The target is 5-hydroxyisourate hydrolase from Candidatus Kentron sp. LFY, an enzyme of uric acid breakdown. Its binding site is a patch of beta sheet and nearby loops, offering a largely hydrophobic face and a strand with which another strand can pair. All structures and binding outcomes described here come from computation, and none has been measured.

Target sequence: MSSISLHVLDTTEGAPASGLLVTLKLLAEPSRGGVLICQEITDADGRIRELLPQGGQGGLYHISIAPRDHSWPFYPNIEFEIMVDEDRHHHIPLVLSRYGFFSACMPS

Starting minibinder, 93 residues: MRRYRLLGRLTVMLSIEELKDLVENDGSDAIRELFKEFIRFVRRRYGESDDEDELVDEYIEDFYRKVDVFFEVFGDEPFSYVHITFPFYGEED

Structure prediction before any mutation:
Amino acid sequence: MSSISLHVLDTTEGAPASGLLVTLKLLAEPSRGGVLICQEITDADGRIRELLPQGGQGGLYHISIAPRDHSWPFYPNIEFEIMVDEDRHHHIPLVLSRYGFFSACMPS
Amino acid sequence: MRRYRLLGRLTVMLSIEELKDLVENDGSDAIRELFKEFIRFVRRRYGESDDEDELVDEYIEDFYRKVDVFFEVFGDEPFSYVHITFPFYGEED
């Protein structure tokens, strides 16, 4: 049983990136598209504490992030994939800016 | 409303140790060359002629700013490596 949390910061002043629409999909096969798991919005702290609530499957997930009100001036969305291990929590940091984004992986 | 098209994407994976080495060796020639090759690749394909040295400098400054924020906020967490993505968009119209 697995879970995912997300924490998003904007590099302008290290401030939380609130109000971003996050879409989580589980990919059954690389070539078949994904199953929609949820859509959530980052809170005032730039977090989604239960993007994948406890009891989720391990596997390959696709994360898509976009501003809800089209206020993001430099690109329409951010997308990446993560491999979610069985039976642990995955905290996903995201540091974003005008020219791209960082994310990080915990030790397997 | 302007429309944007993704023209290219560069993704780099670095260990935490490699990222720390880049910070300690500010102005790494390897990172600069990587951004130059990426920007030239995108521009050659789509015919843009902006000053590439200025854009490369902006990418490098932005890269190090993100690194500083990452270590300030997440530096105590047990991450092994980072995924760093640089999308490049152009306007349609």

The binder lays its third helix across this face. Binder L55, E58, Y59 and D62 gather around target Y99, while the stretch from binder R65 to F74 covers residues including target L9, T11, V95 and F102. The binder's second strand forms backbone hydrogen bonds with target F101, S103 and C105. Each mutant is made from, and compared with, the working design, meaning the best design so far.

## Mutant 1: D62W+Y89I

D62W+Y89I is predicted to impair binding severely. In the working design, helix residue D62 hydrogen bonds to target S97 and touches target Y99, while strand residue Y89 rests against target Y75 and P76. The mutant cannot be placed reliably on the target, and either mutation could be responsible.

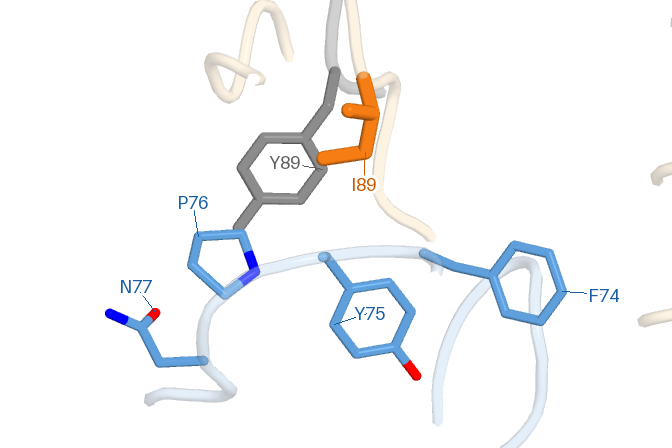
Y89I overlaid on the working design's pose near target F74, Y75, P76 and N77, with the old side chain gray, the new one orange and target residues blue. Here and below, any dashes link polar atoms that lie close in one sampled model; the text goes by what most predictions agree on, which may be fewer bonds.

## Mutant 2: D62L

D62L alone is expected to reduce affinity greatly. Leucine is close to aspartate in size, but its side chain cannot hydrogen bond to target S97. No dependable bound structure emerges, so the need for a polar group here is an inference.

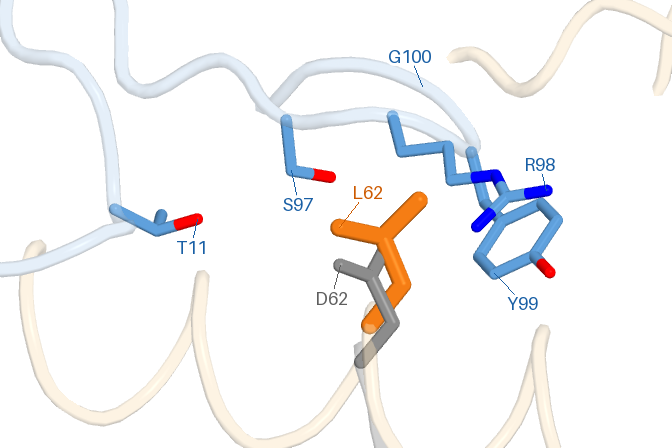
D62L overlaid on the working design's pose beside target S97, R98 and Y99.

## Mutant 3: K66G+P78G+F79Y+I84V

The predicted effect of K66G+P78G+F79Y+I84V is strongly negative. Binder K66 and I84 normally meet target F102, and binder loop residues P78 and F79 meet target M106. The glycines may loosen the helix and loop, but the mutant's placement is uncertain and no mutation is isolated.

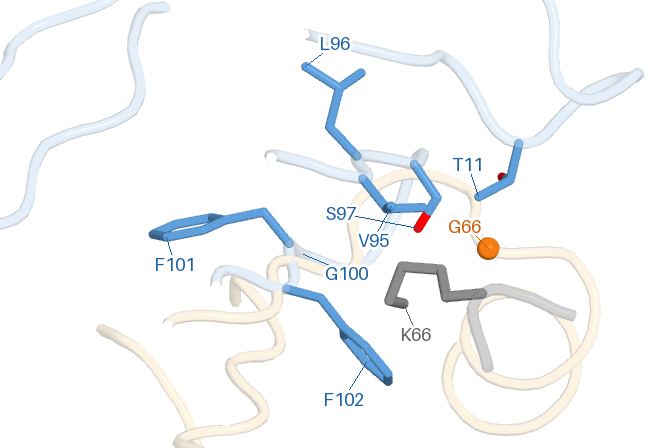
K66G superimposed on the earlier pose, with target T11, V95, S97 and F102.

## Mutant 4: L55I

L55I is predicted to destabilize the complex. Binder L55 leans on target Y99 from the third helix. Isoleucine is similarly hydrophobic but branches nearer the backbone, which may suit the helix or the ring contact less well. Its own contacts cannot be assigned with confidence.

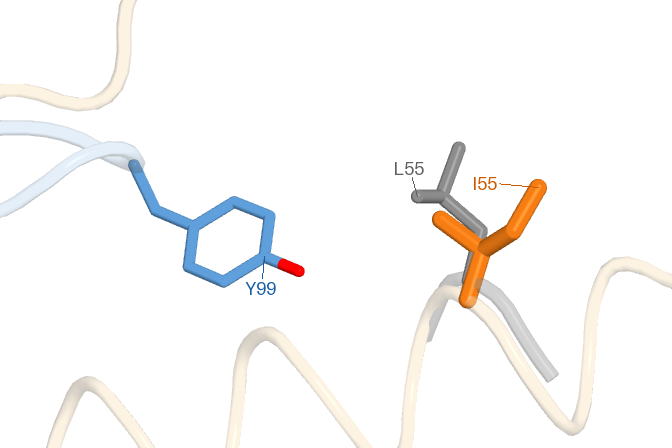
L55I beside target Y99.

## Mutant 5: F74W

F74W is inferior by the score. Binder F74, late in the third helix, fits against target H7, L9 and P93. The larger indole may be harder to accommodate, although there is no trustworthy pose to confirm this.

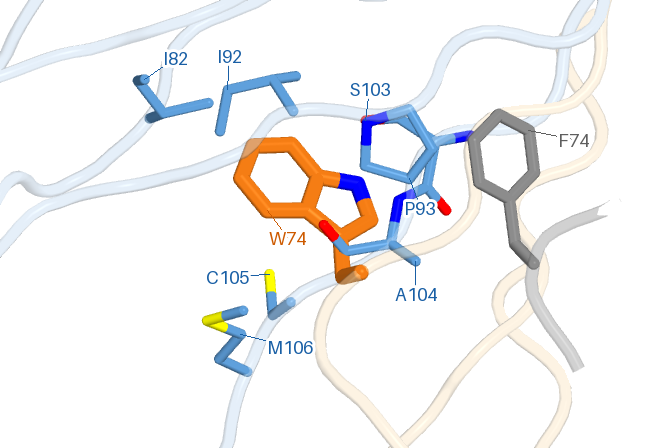
F74W overlaid on the earlier pose, with target I92, P93, A104 and M106.

## Mutant 6: D62E+K66R+E77F+F79M

A large loss of affinity is expected from D62E+K66R+E77F+F79M. Binder D62 and K66, which hydrogen bond to target S97, keep their charges but lengthen. In the binder loop, E77 originally just grazes target H91, while F79 covers target P93 and A104 to M106. The new arrangement is unresolved, leaving the cause open.

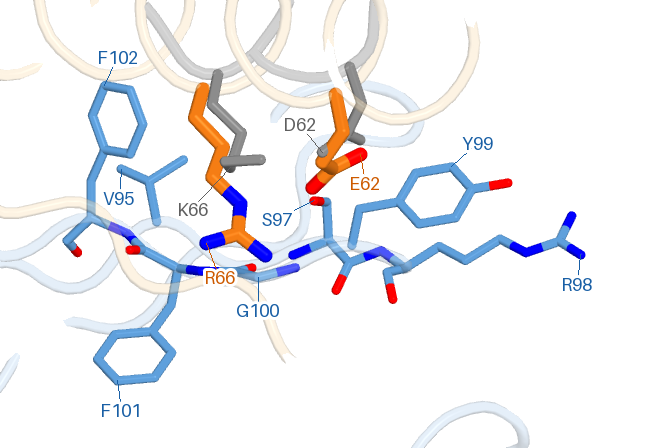
K66R and D62E overlaid on the earlier pose near target V95, S97, Y99 and F102.

## Mutant 7: K66A

K66A is expected to enhance affinity greatly, and it becomes the working design. The lysine contacts target T11, V95, S97 and G100 to F102, with a hydrogen bond to S97. Alanine touches only target F102. Meanwhile, binder D62 settles against target S97 and R98 and gains a hydrogen bond to the R98 backbone.

There are losses too: binder S80 and Y81 give up their backbone bonds to target C105 in this model, and S80 leaves target P107. Plausibly, removing a long, charged side chain from a mostly hydrophobic spot lets the helix seat better, while alanine supports its helical shape. A residue with many contacts is not necessarily a good fit.

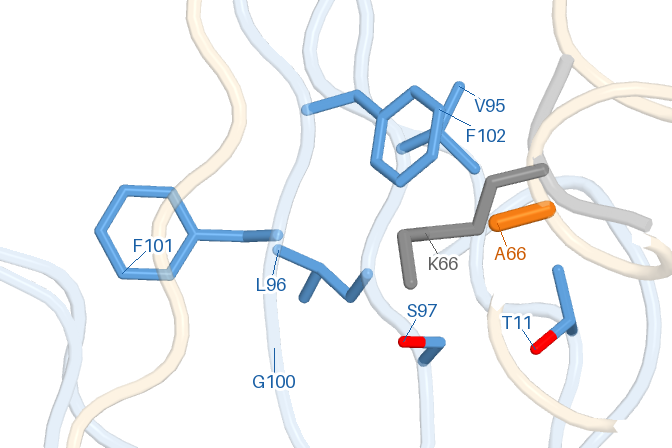
K66A among target T11, V95, S97 and F102.

## Mutant 8: E58P

E58P has a negative predicted effect. Proline still touches target Y99 but lacks glutamate's hydrogen bond to it, and binder L55 loses contact with the same tyrosine. Proline may also distort the helix, since it has no backbone NH to donate.

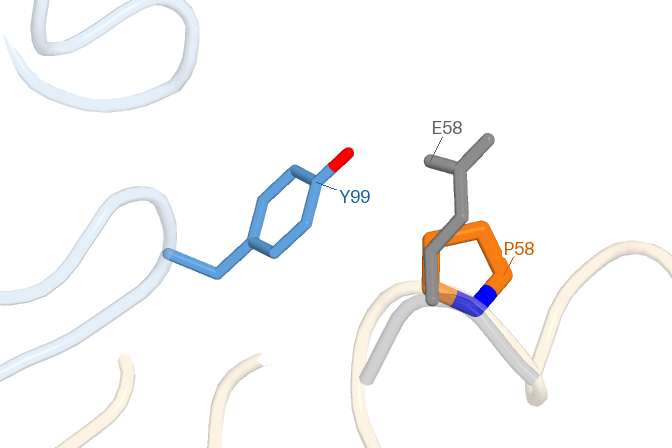
E58P next to target Y99.

## Mutant 9: F63K+Y89D

F63K+Y89D is predicted to destabilize the complex markedly. Binder F63 lies against target F102, and binder Y89 against target Y75 and P76. Charged side chains probably make poor partners for these rings, though the mutant has no reliable pose in which to check.

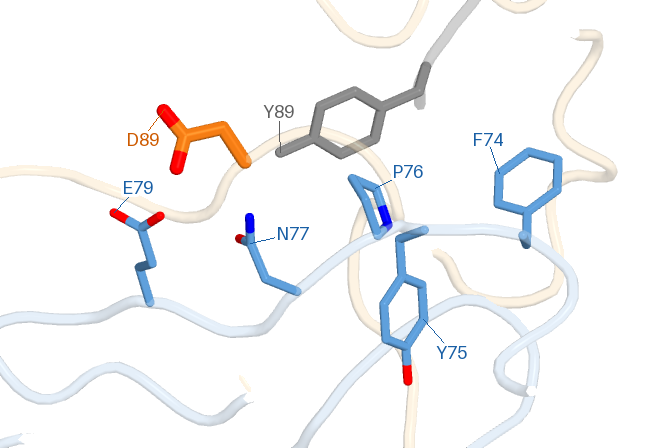
Y89D superimposed on the earlier pose near target Y75, P76 and N77.

## Mutant 10: D62V+F74W

D62V+F74W is expected to reduce affinity. Valine keeps contact with target Y99 but loses aspartate's hydrogen bonds to target S97 and the R98 and Y99 backbone. Binder W74 reaches the same target residues as phenylalanine, H7, L9, P93 and V95, while binder F70 loses target V95. The larger ring thus finds no new partners, and both mutations may contribute.

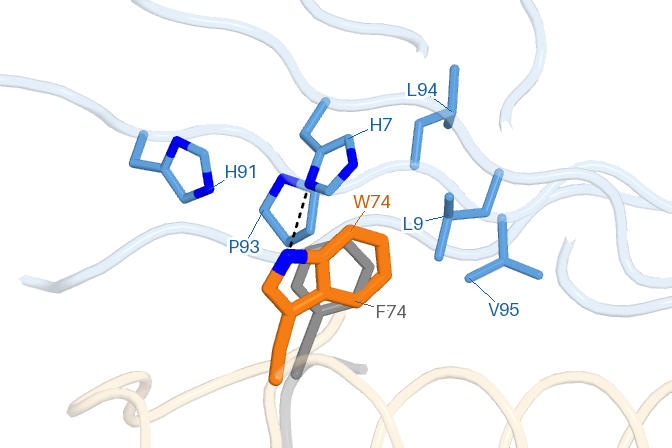
F74W against target H7, L9, P93 and V95.

## Mutant 11: E58R+V69I+V82N+F86N

By the score, E58R+V69I+V82N+F86N is far inferior. On the binder helix, E58 normally bonds to target Y99, and V69 meets target L9, T11 and V95. On the binder strand, V82 touches target F102, and F86 touches target Y99 and G100. Polar asparagines may weaken that strand's packing, but no clear binding mode is obtained.

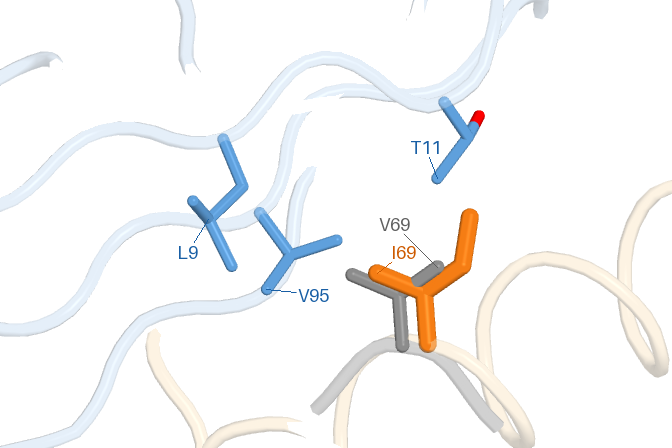
V69I overlaid on the earlier pose beside target L9, T11 and V95.

## Mutant 12: F35I+V67G

F35I+V67G is predicted to impair binding substantially. Binder F35, in the second helix, has no consistent target contact, whereas binder V67 presses on target F102. Glycine would remove that packing and could weaken the third helix. This remains tentative, as the mutant's position is poorly defined and F35I could affect the fold.

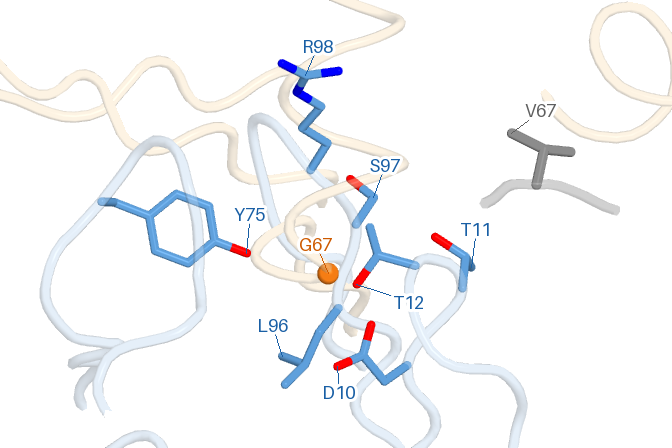
V67G overlaid on the earlier pose, with target T11, L96, S97 and R98.

## Mutant 13: F35I+F79Y+P87L+Y89S

F35I+F79Y+P87L+Y89S is predicted to improve binding, and all four mutations enter the working design. Binder Y79 retains the ring contacts with target P93 and A104 to M106, and adds a hydrogen bond to the target H91 backbone. Binder L87 trades proline's contact with target Y75 for packing on target G100 and F101 and a backbone bond with target Y99. Replacing proline plausibly lets the strands pair further.

Binder S89 only brushes target F74 and P76, and binder I35 still has no regular target partner. Elsewhere, binder Y4 reaches target P73, binder R9 bonds to the target E79 backbone, and binder F70 gains target F102, while binder F86 leaves target Y99 and G100. The credit belongs to the set.

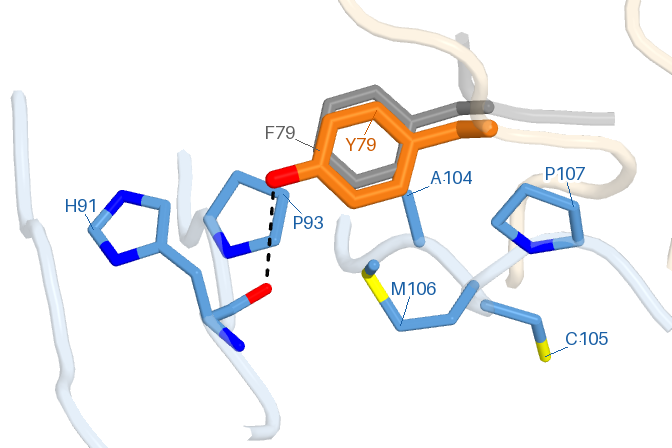
F79Y with target H91, P93, A104, C105 and M106.

## Mutant 14: D62E+A66L+V69I+Y79M

For D62E+A66L+V69I+Y79M, the predicted effect is strongly negative. Binder E62 keeps the bond to target S97 but loses those to the target R98 and Y99 backbone. Binder L66 extends beyond target F102 to T11, V95 and S97, much as lysine does in the starting design, so bulk may again hinder seating.

Binder I69 loses target L9 and G14, and binder M79 retains only target M106. A new bond from binder Y81 to the target M83 backbone apparently does not compensate.

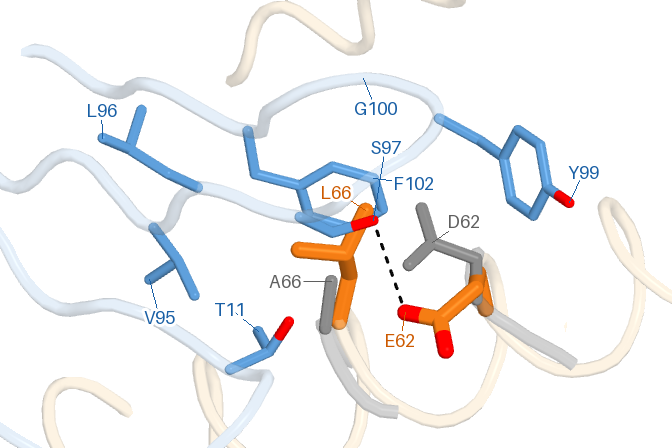
D62E and A66L near target T11, V95, S97, Y99 and F102.

## Mutant 15: V69L+T85Y

V69L+T85Y is predicted to stabilize the complex, and both mutations are carried forward. Binder L69 keeps target L9 and T11 but releases G14 and V95. Binder Y85 preserves the packing and backbone bond with target F101 and also reaches target F80. Binder V82 gains target A104, while binder F63 and F74 lose target F102 and V95, respectively. Added aromatic packing could explain the gain, as could leucine's greater preference for helices.

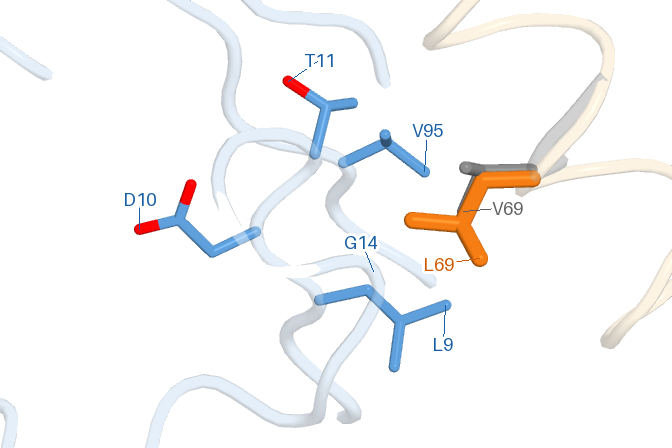
V69L beside target L9, T11, G14 and V95.

## Mutant 16: E58P+Y85T

E58P+Y85T is inferior by the score. Proline again removes the hydrogen bond to target Y99, and binder L55 again loses that ring. Threonine gives up target F80, while binder V82 loses target A104 and binder F63 regains target F102. Because E58P is unfavorable alone, this mutant does not establish the value of binder Y85.

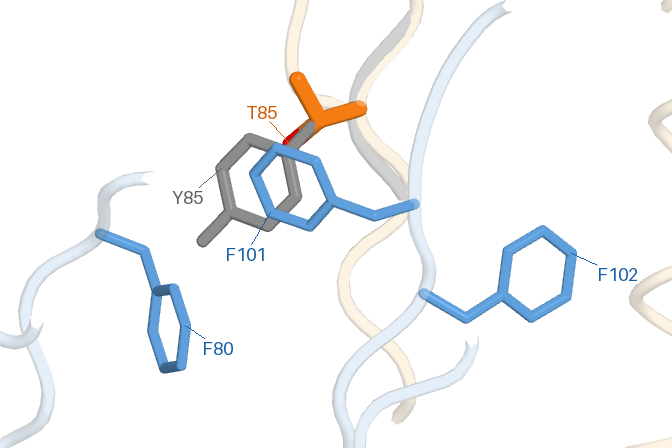
Y85T with target F80, F101 and F102.

## Mutant 17: V67G+H83D

V67G+H83D is expected to reduce affinity sharply. Glycine removes a binder side chain that meets target F102. Binder H83 pairs through its backbone with target S103, and aspartate is generally a poor strand former. Either could matter, and the modelled complex is too uncertain to distinguish them.

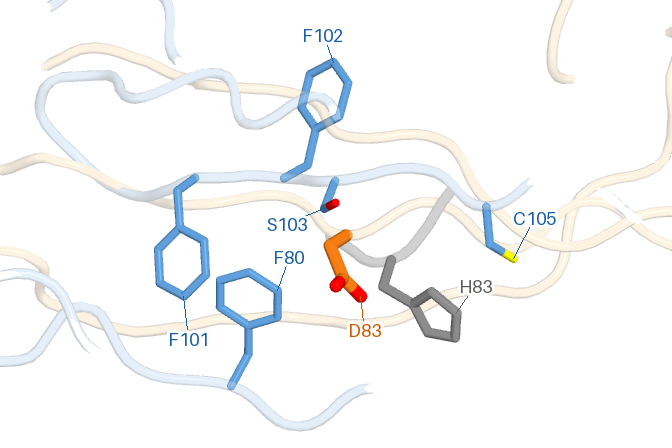
H83D superimposed on the earlier pose near target F101, S103 and C105.

## Mutant 18: Y59F+A66G+S80P+I84V

Y59F+A66G+S80P+I84V is predicted to destabilize the complex severely. Binder Y59 normally touches target Y99, and binder A66 and I84 touch target F102; all become smaller. Binder S80 pairs with the target C105 backbone, an arrangement proline could disturb. Without a credible pose, these are only possible causes.

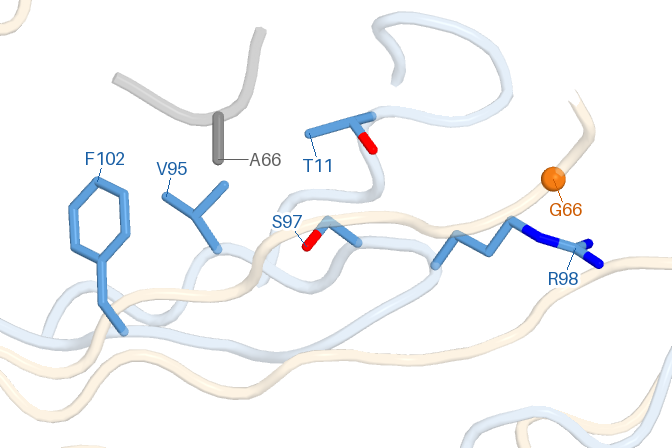
A66G overlaid on the earlier pose among target T11, V95, S97 and F102.

## Mutant 19: D62S+Y79E

D62S+Y79E is predicted to impair binding. Serine keeps the hydrogen bond to target S97 but loses the hold on target R98 and Y99, suggesting that polarity alone may not suffice. Binder E79 makes no lasting contact where tyrosine covers target P93 and A104 to M106. Neighboring binder S80 and Y81 also lose their backbone bonds to target C105.

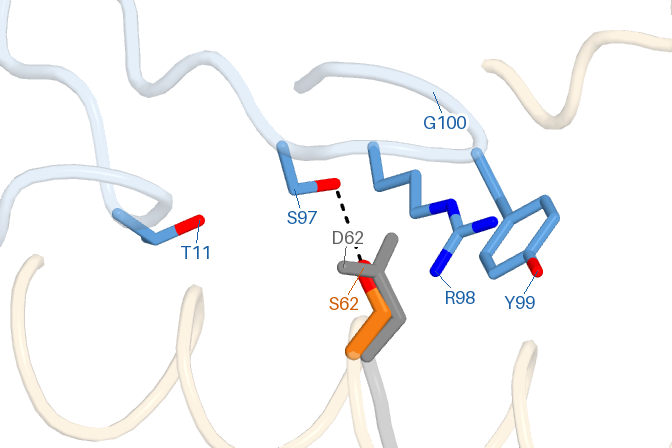
D62S beside target S97, R98 and Y99.

## What the predictions favor

The best design overall is mutant 15, which carries F35I+K66A+V69L+F79Y+T85Y+P87L+Y89S. It is predicted to bind far better than the starting design, and its interface is modelled with confidence.

Final sequence: MRRYRLLGRLTVMLSIEELKDLVENDGSDAIRELIKEFIRFVRRRYGESDDEDELVDEYIEDFYRAVDLFFEVFGDEPYSYVHIYFLFSGEED

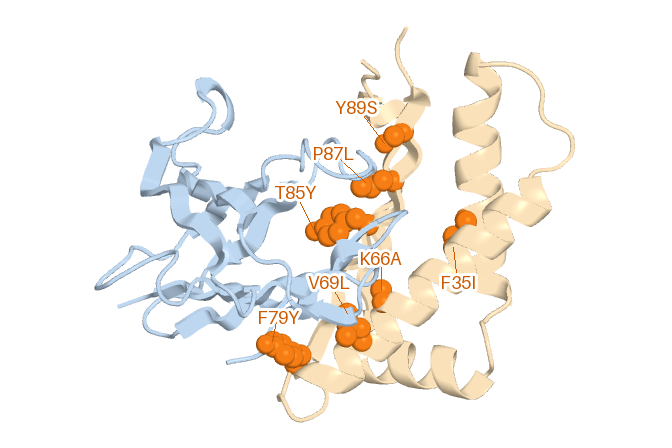
The final complex, with the target pale blue, the binder pale orange and side chains that differ from the start as orange spheres.

On the binder helix, the predictions favor alanine at 66, the only gain traced to a single mutation, and aspartate at 62 to bond with target S97 and the R98 and Y99 backbone. Binder L55 and E58 suit target Y99. Hydrophobic binder residues V67, L69, F70 and F74 together cover target L9, P93, V95 and F102.

In the binder loop and strand, they favor an aromatic ring at 79 and backbone pairing with target Y99, F101, S103 and C105, all present in the final model. Tyrosines at binder 79 and 85 and leucine at 87 fit this pattern, although their support comes from combined mutations.

The predictions argue against leucine at binder 62, lysine at 66, isoleucine at 55, proline at 58 and tryptophan at 74. On the weaker evidence of combinations, they also discourage other replacements of D62, bulky residues at 66, glycine in the contact helix, and charged side chains in place of the binder's aromatic rings at 63 and 79.